# Substitutions in a minibinder against a DUF2946 family protein

The target was a DUF2946 family protein from Burkholderiales.

Target sequence: MDDIVKAAMAKWPKVPHCYAWLALDARGNWRMRDERAQALNLAGDTIRNPALQQFINRNYGVDDEGRWYFQNGPQKVYVDLEATPYISQLLPNQVWRLHTGEILDTLEKAHLLQDGSMTIQNGEQLAQVDDRDLVDVIALLRLNSDSIPDDQLWQIIETGHCDGALALQWHNNLIPVQLTTLARLMQENGFQSKPR

Starting binder: MDDDDDDDDSKSLKKKIKKYLEYVKEKAKDFPPEYREIILFVIELMAKAFEKYGEDDEELLEEFMEIVEFYLEKIEKLAEE

Co-folded model of the target and the binder:
């Protein structure tokens, strides 16, 4: 969190918070949703300025009710989440980079959702995989340490059931993979998709 | 002897915020584009919340203006470098 932001928080502790104007999409883009976009439930405009993106990323947090926010000086700007609080790309050499620019050095687990999307997780850093990288990440899935035939993987996704140890091969590690839903992830991790 | 106009406080607060935002936008034109976008983004998000939840609360209006002046002062110093 930036020093100017910390100073403002200390000086003005009682400002009204902002809801519905800022969103994080499933590709890690920050979106500004004006009143028209909010009324029509549109995605909003992509924030394209790198300095502004980095400012938001450095001041991104969560409260004790699981509401994720950008700390705008003394004001919390609560974020509508299309997916999870973080979004991750898979870079060359199997490097996981969160939309905040952070690199994940450790993965505790991953998830395969019934829509075929995947998430990775280390502690509070629960990140849906950017759909543009999903094919490469799915290729790292293993069943009982072996590769998975495409038709068997399709059956696992379609049925939500797997007889065996589903895992993600990441470097020299096999990371456990759970079959789940976004709703269950929200409940288990205590985050809200649409703070109000 | 002074005449005091008694505006509707709700409309007066929104009117004061709007007038103040126009002042800030004009002052921000002198800043480097990167900082101008940040300050305008910051101020817009604050103004929307103050307009919605800051009804008739002159103390909240004063806080809004103080916060904005704080950011303007910091950005103005950076722009001189």
């Amino acid at each position: 969190m930036d020093d100017i932001v910390k100073a403002a928080m200390a000086k003005w502790p009682k400002v009204p918070h902002c809801y519905a104007w800022l969103a994080l999409d499933a590709r890690g883009n920050w979106r500004m949703r004006d009143e028209r976009a909010q009324a029509l439930n549109l995605a909003g405009d992509t924030i394209r300025n790198p300095a502004l993106q980095q400012f938001i990323n450095r001041n991104y947090g969560v409260d004790d009710e699981g509401r994720w926010y950008f700390q705008n000086g003394p004001q919390k700007v609560y974020v509508d989440l299309e997916a999870t609080p973080y979004i991750s790309q898979l870079l060359p050499n199997q490097v996981w980079r969160l939309h905040t620019g952070e690199i994940l050095d450790t993965l505790e687990k991953a998830h395969l959702l019934q829509d075929g999307s995947m998430t990775i997780q280390n502690g509070e850093q629960l990140a849906q995989v950017d759909d543009r990288d999903l094919v490469d990440v799915i290729a790292l899935l293993r069943l009982n340490s072996d590769s998975i035939p495409d038709d068997q993987l399709w059956q696992i996704i379609e049925t939500g059931h797997c007889d065996g140890a589903l895992a993600l091969q990441w470097h020299n590690n096999l990371i456990p993979v759970q079959l789940t839903t976004l709703a269950r992830l929200m409940q288990e991790n205590g985050f809200q998709s649409k703070p109000r | 002897m002074d005449d005091d106009d008694d505006d509707d406080d709700s409309k007066s607060l929104k009117k004061k915020i709007k007038k103040y935002l126009e002042y800030v936008k004009e002052k921000a034109k002198d800043f480097p584009p990167e900082y101008r976008e940040i300050i305008l983004f910051v101020i817009e998000l604050m103004a929307k919340a103050f307009e919605k939840y800051g009804e008739d609360d002159e103390e909240l209006l004063e806080e809004f203006m103080e916060i904005v002046e704080f950011y303007l002062e910091k950005i103005e110093k950076l722009a001189e470098e």

All structures and effects on binding were computed, so they are plausible estimates rather than measurements.

## Methionine 46 to leucine, phenylalanine 70 to tryptophan

The mutant with Leu46 in helix 2 and Trp70 in helix 3 ranked higher than the start and became the incumbent. Leu46 lay against target Gln75, whereas methionine had touched Asn72, which now hydrogen-bonded to binder Tyr71. Trp70 kept phenylalanine's contacts with target Ile4, Ala8 and Trp12. Its larger ring may have covered this nonpolar patch better, but neither substitution was tested alone.

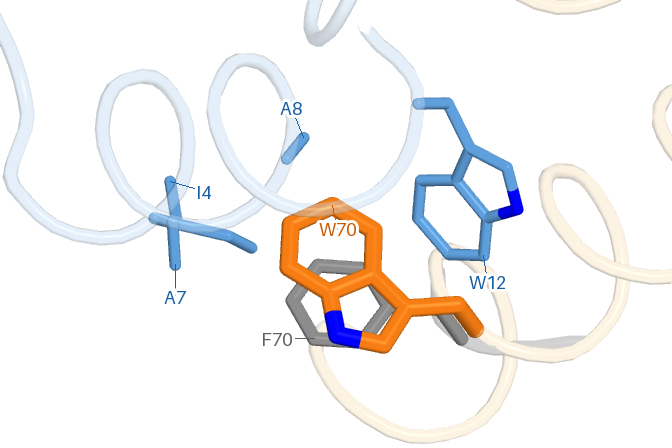
Binder phenylalanine 70 (gray) to tryptophan (orange), with target Ile4, Ala8 and Trp12 in blue. Each close-up shows one of several predicted models, with close polar atoms joined by dashes; a bond that most other predictions lack is treated as absent in the text.

## Alanine 49 to aspartate

With Asp49, computed binding went down. This helix 2 residue still touched target Pro16 and added a hydrogen bond to Gln75, which probably could not repay the cost of stripping water from a carboxylate.

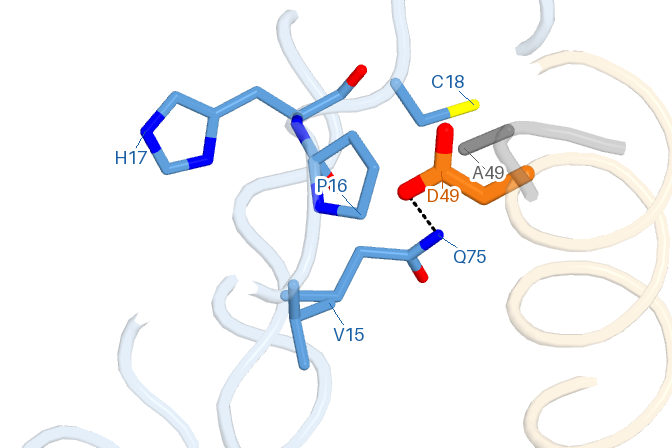
Binder alanine 49 to aspartate, near target Pro16 and Gln75.

## Valine 42 to threonine, isoleucine 67 to lysine

Thr42 and Lys67 together ranked far lower. In helix 2, threonine kept valine's backbone hydrogen bond to target Asn72 but lost Phe55. In helix 3, lysine stayed on target Trp12 but lost Pro74. Both brought polar groups to nonpolar contacts, so either could have contributed.

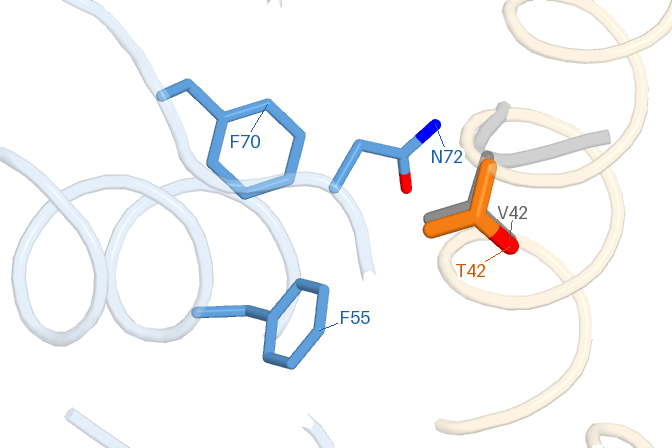
Binder valine 42 to threonine, with target Phe55, Phe70 and Asn72.

## Glutamate 37 to aspartate

Asp37 left predicted binding about the same and was not kept. The shorter acid, in helix 2, preserved the hydrogen bond to target Asn49 but no longer rested against it, suggesting that this packing mattered little.

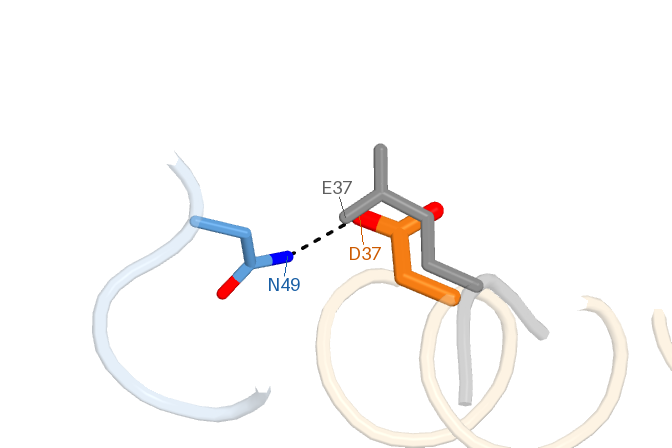
Binder glutamate 37 to aspartate, beside target Asn49.

## Phenylalanine 41 to glutamate

The predicted effect of Glu41 was negative. Phenylalanine had reached from helix 2 into a pocket formed by target Met32, Ile47, Leu52, Ile56 and Phe70. Glutamate retained only Leu52, presumably because a smaller, charged side chain suited these hydrophobic walls poorly.

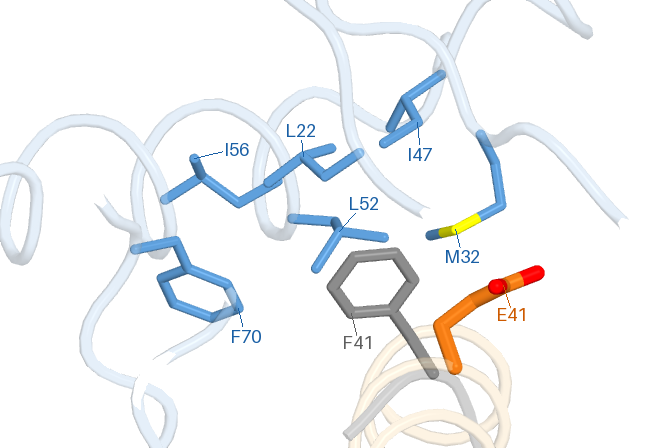
Binder phenylalanine 41 to glutamate, among target Met32, Ile47, Leu52, Ile56 and Phe70.

## Phenylalanine 41 to tyrosine, lysine 48 to methionine

Carrying Tyr41 and Met48, this mutant ranked about level with the incumbent, which stayed. Tyrosine held target Met32, Ile47 and Leu52 but gave up Ile56 and Phe70. Farther along helix 2, methionine kept lysine's contact with target Trp21 and added Cys18. The changes may have been minor or may have cancelled out.

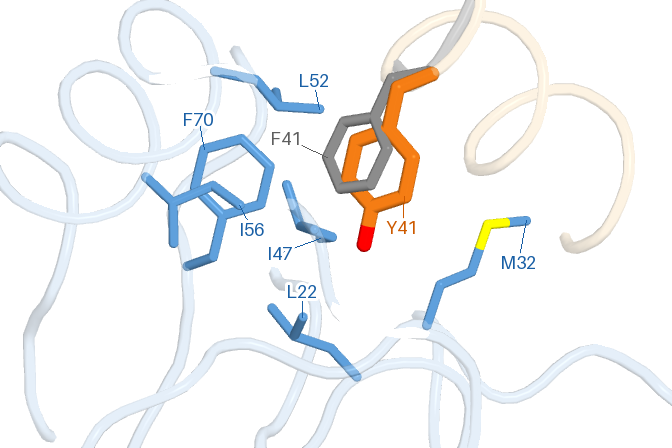
Binder phenylalanine 41 to tyrosine, with target Met32, Ile47 and Leu52.

## Glutamate 34 to leucine, leucine 46 to histidine

Computed binding hardly moved with Leu34 and His46, and neither was adopted. Glutamate, in helix 2, had rested on target Ala51, which Leu34 only grazed. Histidine kept the contact with target Gln75, reached Pro74 and hydrogen-bonded to the Asn72 backbone, while binder Phe50 lost target Val15. The added polar interaction came with no evident net gain.

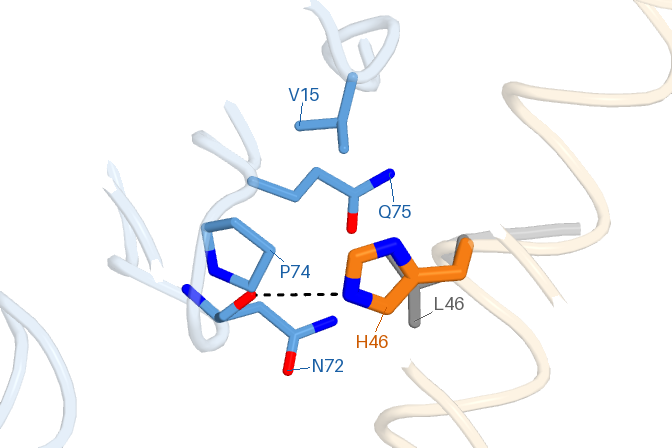
Binder leucine 46 to histidine, near target Asn72, Pro74 and Gln75.

## Glutamate 37 to phenylalanine, leucine 46 to lysine

The mutant combining Phe37 and Lys46 was predicted to bind much more weakly. The binder shifted: Phe37 met target Met32 and Ile47 instead of Asn49, and binder Phe41 lost target Ile47 and Leu52. Lys46 left target Gln75 and only brushed Val15 and Pro16. The new ring may have competed for the hydrophobic pocket, though the new charge could also have been responsible.

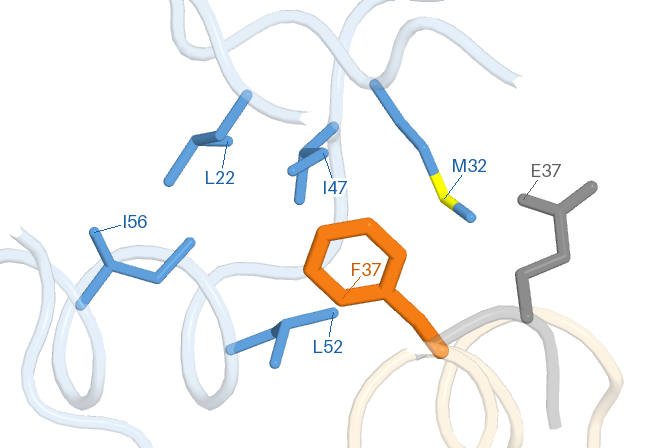
Binder glutamate 37 to phenylalanine, near target Met32 and Ile47, with the old binder overlaid on the new pose.

## Isoleucine 38 to leucine, tryptophan 70 to valine

Leu38 with Val70 ranked lower. Leucine, in helix 2, kept target Leu52 and Phe55 but lost Ala51. Valine touched target Trp12 without reaching Ile4 or Ala8, both of which phenylalanine and tryptophan had covered. This suggested that the patch favored a large ring, although the substitution was not isolated.

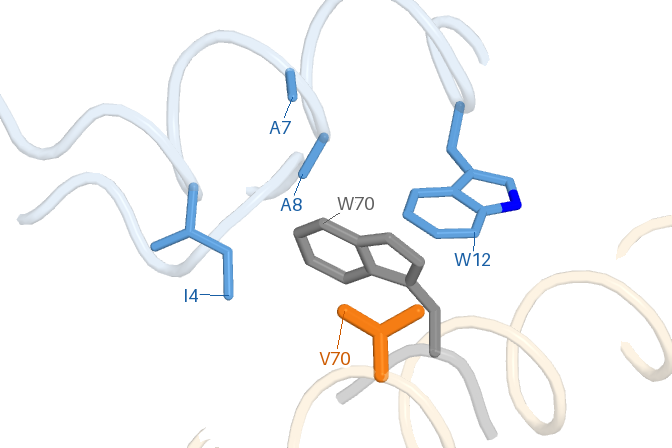
Binder tryptophan 70 to valine, with target Ile4, Ala8 and Trp12.

## Glutamate 37 to alanine

The Ala37 mutant was predicted to bind more tightly and became the incumbent. Alanine gave up the hydrogen bond to target Asn49 and made only glancing contact with it and Leu52, while binder Ile38 lost target Ala51. These losses did not explain the gain. Since aspartate had merely matched glutamate, removing an acid from the pocket's edge may have helped, as may alanine's preference for helices.

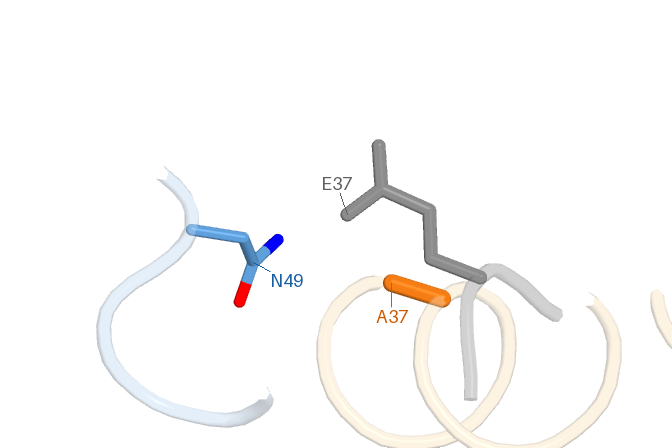
Binder glutamate 37 to alanine, beside target Asn49.

## Tyrosine 53 to alanine, isoleucine 67 to lysine

Computed binding fell sharply with Ala53 and Lys67. The loop tyrosine had leaned on target Pro16 and Tyr19, whereas alanine scarcely reached Pro16. Lysine again lost target Pro74, and the hydrogen bond between binder Glu66 and target Trp12 disappeared. Either site could have accounted for the drop.

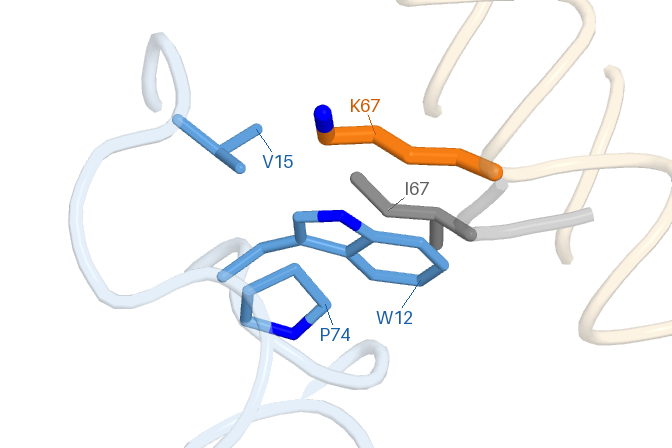
Binder isoleucine 67 to lysine, with target Trp12, Val15 and Pro74.

## Isoleucine 67 to lysine

On its own, Lys67 had a strongly negative predicted effect. Isoleucine had bridged target Trp12 and Pro74. Lysine touched only Trp12, and binder Glu63 and Glu66 lost their hold on that ring. A flexible, charged chain apparently could not replace a branched hydrophobic one here. This was enough to account for the earlier pairs containing Lys67, leaving the effects of Thr42 and Ala53 unknown.

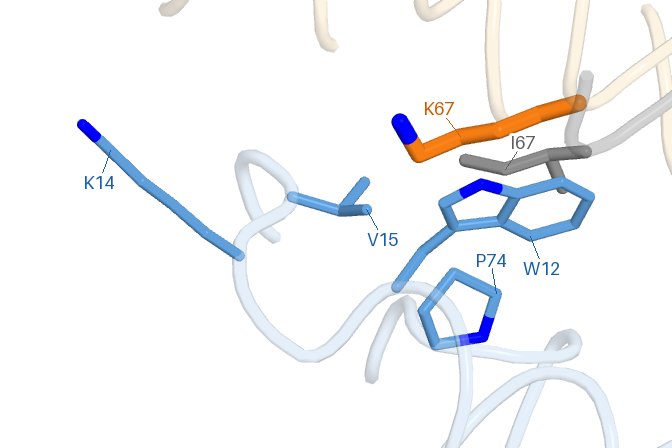
Binder isoleucine 67 to lysine, among target Trp12, Lys14, Val15 and Pro74.

## Phenylalanine 41 to histidine, leucine 46 to arginine

His41 paired with Arg46 ranked far below the incumbent. The binder could not be placed reliably, so there were no new contacts to interpret. Phenylalanine had engaged target Ile47, Leu52, Ile56 and Phe70, and leucine had touched Gln75. A polar ring in the pocket or a bulky cation nearby might each have disrupted the fit.

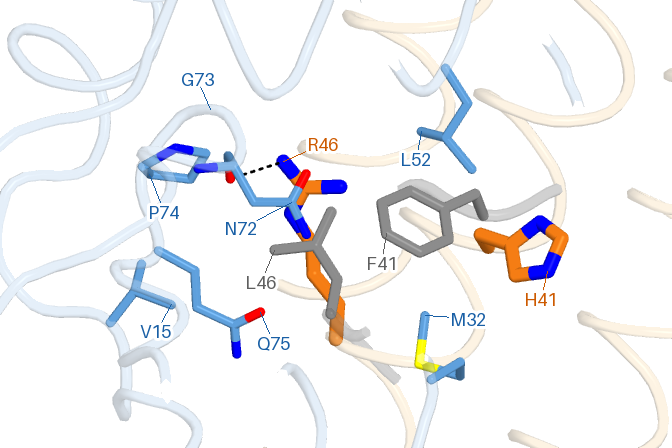
Binder phenylalanine 41 to histidine and leucine 46 to arginine, with target Met32, Leu52 and Gln75.

## Tyrosine 35 to leucine, tyrosine 71 to phenylalanine

With Leu35 and Phe71, computed binding went up, and both passed into the incumbent. Position 35, in helix 2, had no consistent target contact before or after. Phe71, in helix 3, stayed against target Asn72 and Gly73 without tyrosine's hydrogen bonds to them. Binder Ile67 gained target Val15, while binder Ile38 lost target Leu52. The hydroxyl at 71 seemed dispensable, but an indirect benefit from Leu35 remained possible.

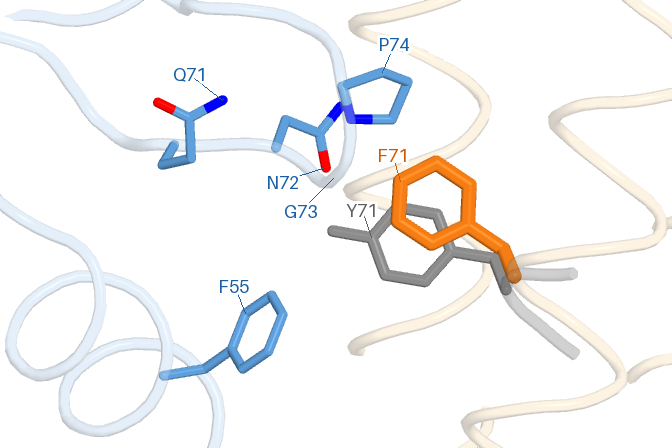
Binder tyrosine 71 to phenylalanine, near target Asn72 and Gly73.

## Glutamate 34 to aspartate, lysine 74 to glutamate

The predicted effect of Asp34 with Glu74 was roughly neutral, so the incumbent stood. Aspartate remained on target Ala51 and added a hydrogen bond to Asn49. In helix 3, Glu74 largely let go of target Ile4, where lysine had rested. A small gain may have offset a small loss.

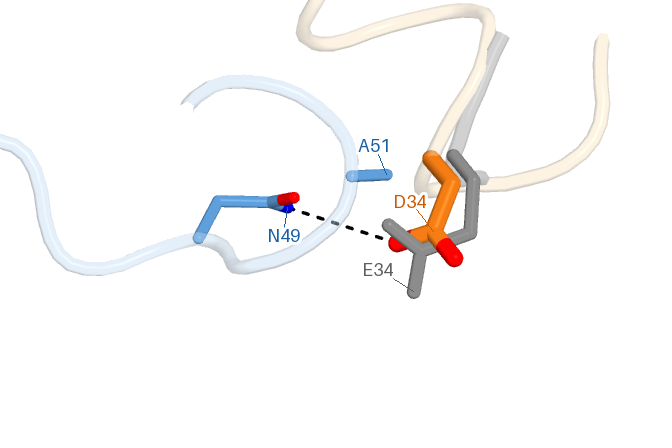
Binder glutamate 34 to aspartate, with target Asn49 and Ala51.

## Aspartate 4 to glutamate, isoleucine 67 to lysine

Much weaker binding was predicted for Glu4 with Lys67. Binder position 4, in a loop, had no lasting contact with the target as either acid. Lysine traded target Trp12, Val15 and Pro74 for Pro13, and the binder settled into a different position. Given its effect alone, Lys67 was the likely cause.

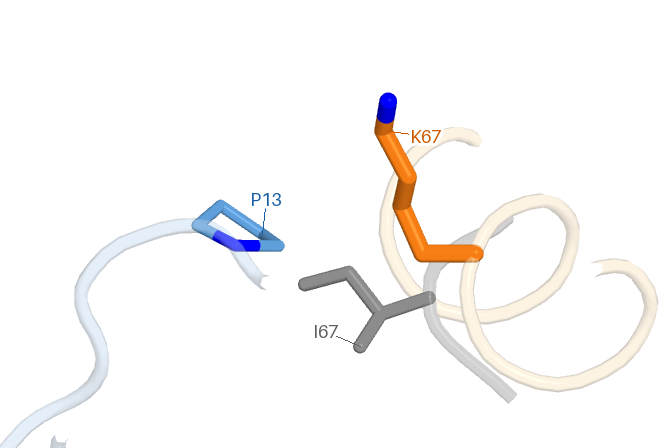
Binder isoleucine 67 to lysine, near target Pro13, with the old binder overlaid on the new pose.

## The resulting design

The best design carried leucine 35, alanine 37, leucine 46, tryptophan 70 and phenylalanine 71. It ranked far higher than the start, and its interface was predicted with confidence.

Final binder: MDDDDDDDDSKSLKKKIKKYLEYVKEKAKDFPPELRAIILFVIELLAKAFEKYGEDDEELLEEFMEIVEWFLEKIEKLAEE

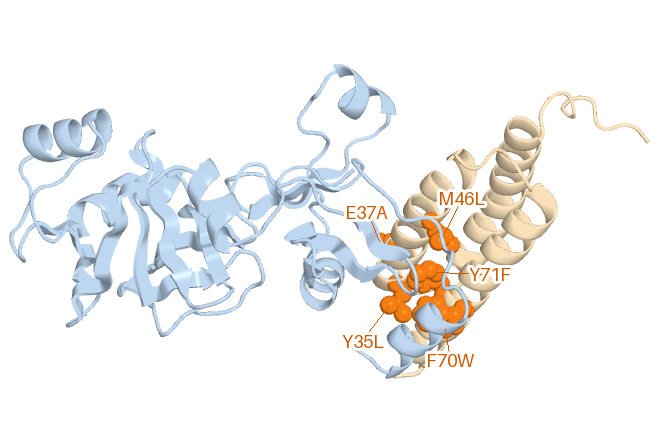
The final complex, with the target pale blue, the binder pale orange and substituted side chains as orange spheres.

The predictions favored hydrophobic anchors on helices 2 and 3. The clearest were binder Phe41, an aromatic ring in the pocket around target Ile47 and Leu52, and binder Ile67, a branched nonpolar chain among target Trp12, Val15 and Pro74. Binder Val42 and Leu45 added packing and backbone hydrogen bonds, to target Asn72 and Gln75 respectively. Paired substitutions suggested leucine at binder position 46, a large aromatic at 70 and a plain phenyl ring at 71, while single substitutions favored alanine over an acid at 37 and 49.

The predictions argued most firmly against lysine at binder position 67, and also against acids at 41 and 49. Positive charge at 46 was suspect, though only tested in pairs. Overall, they favored keeping the target's nonpolar patches covered over adding hydrogen bonds.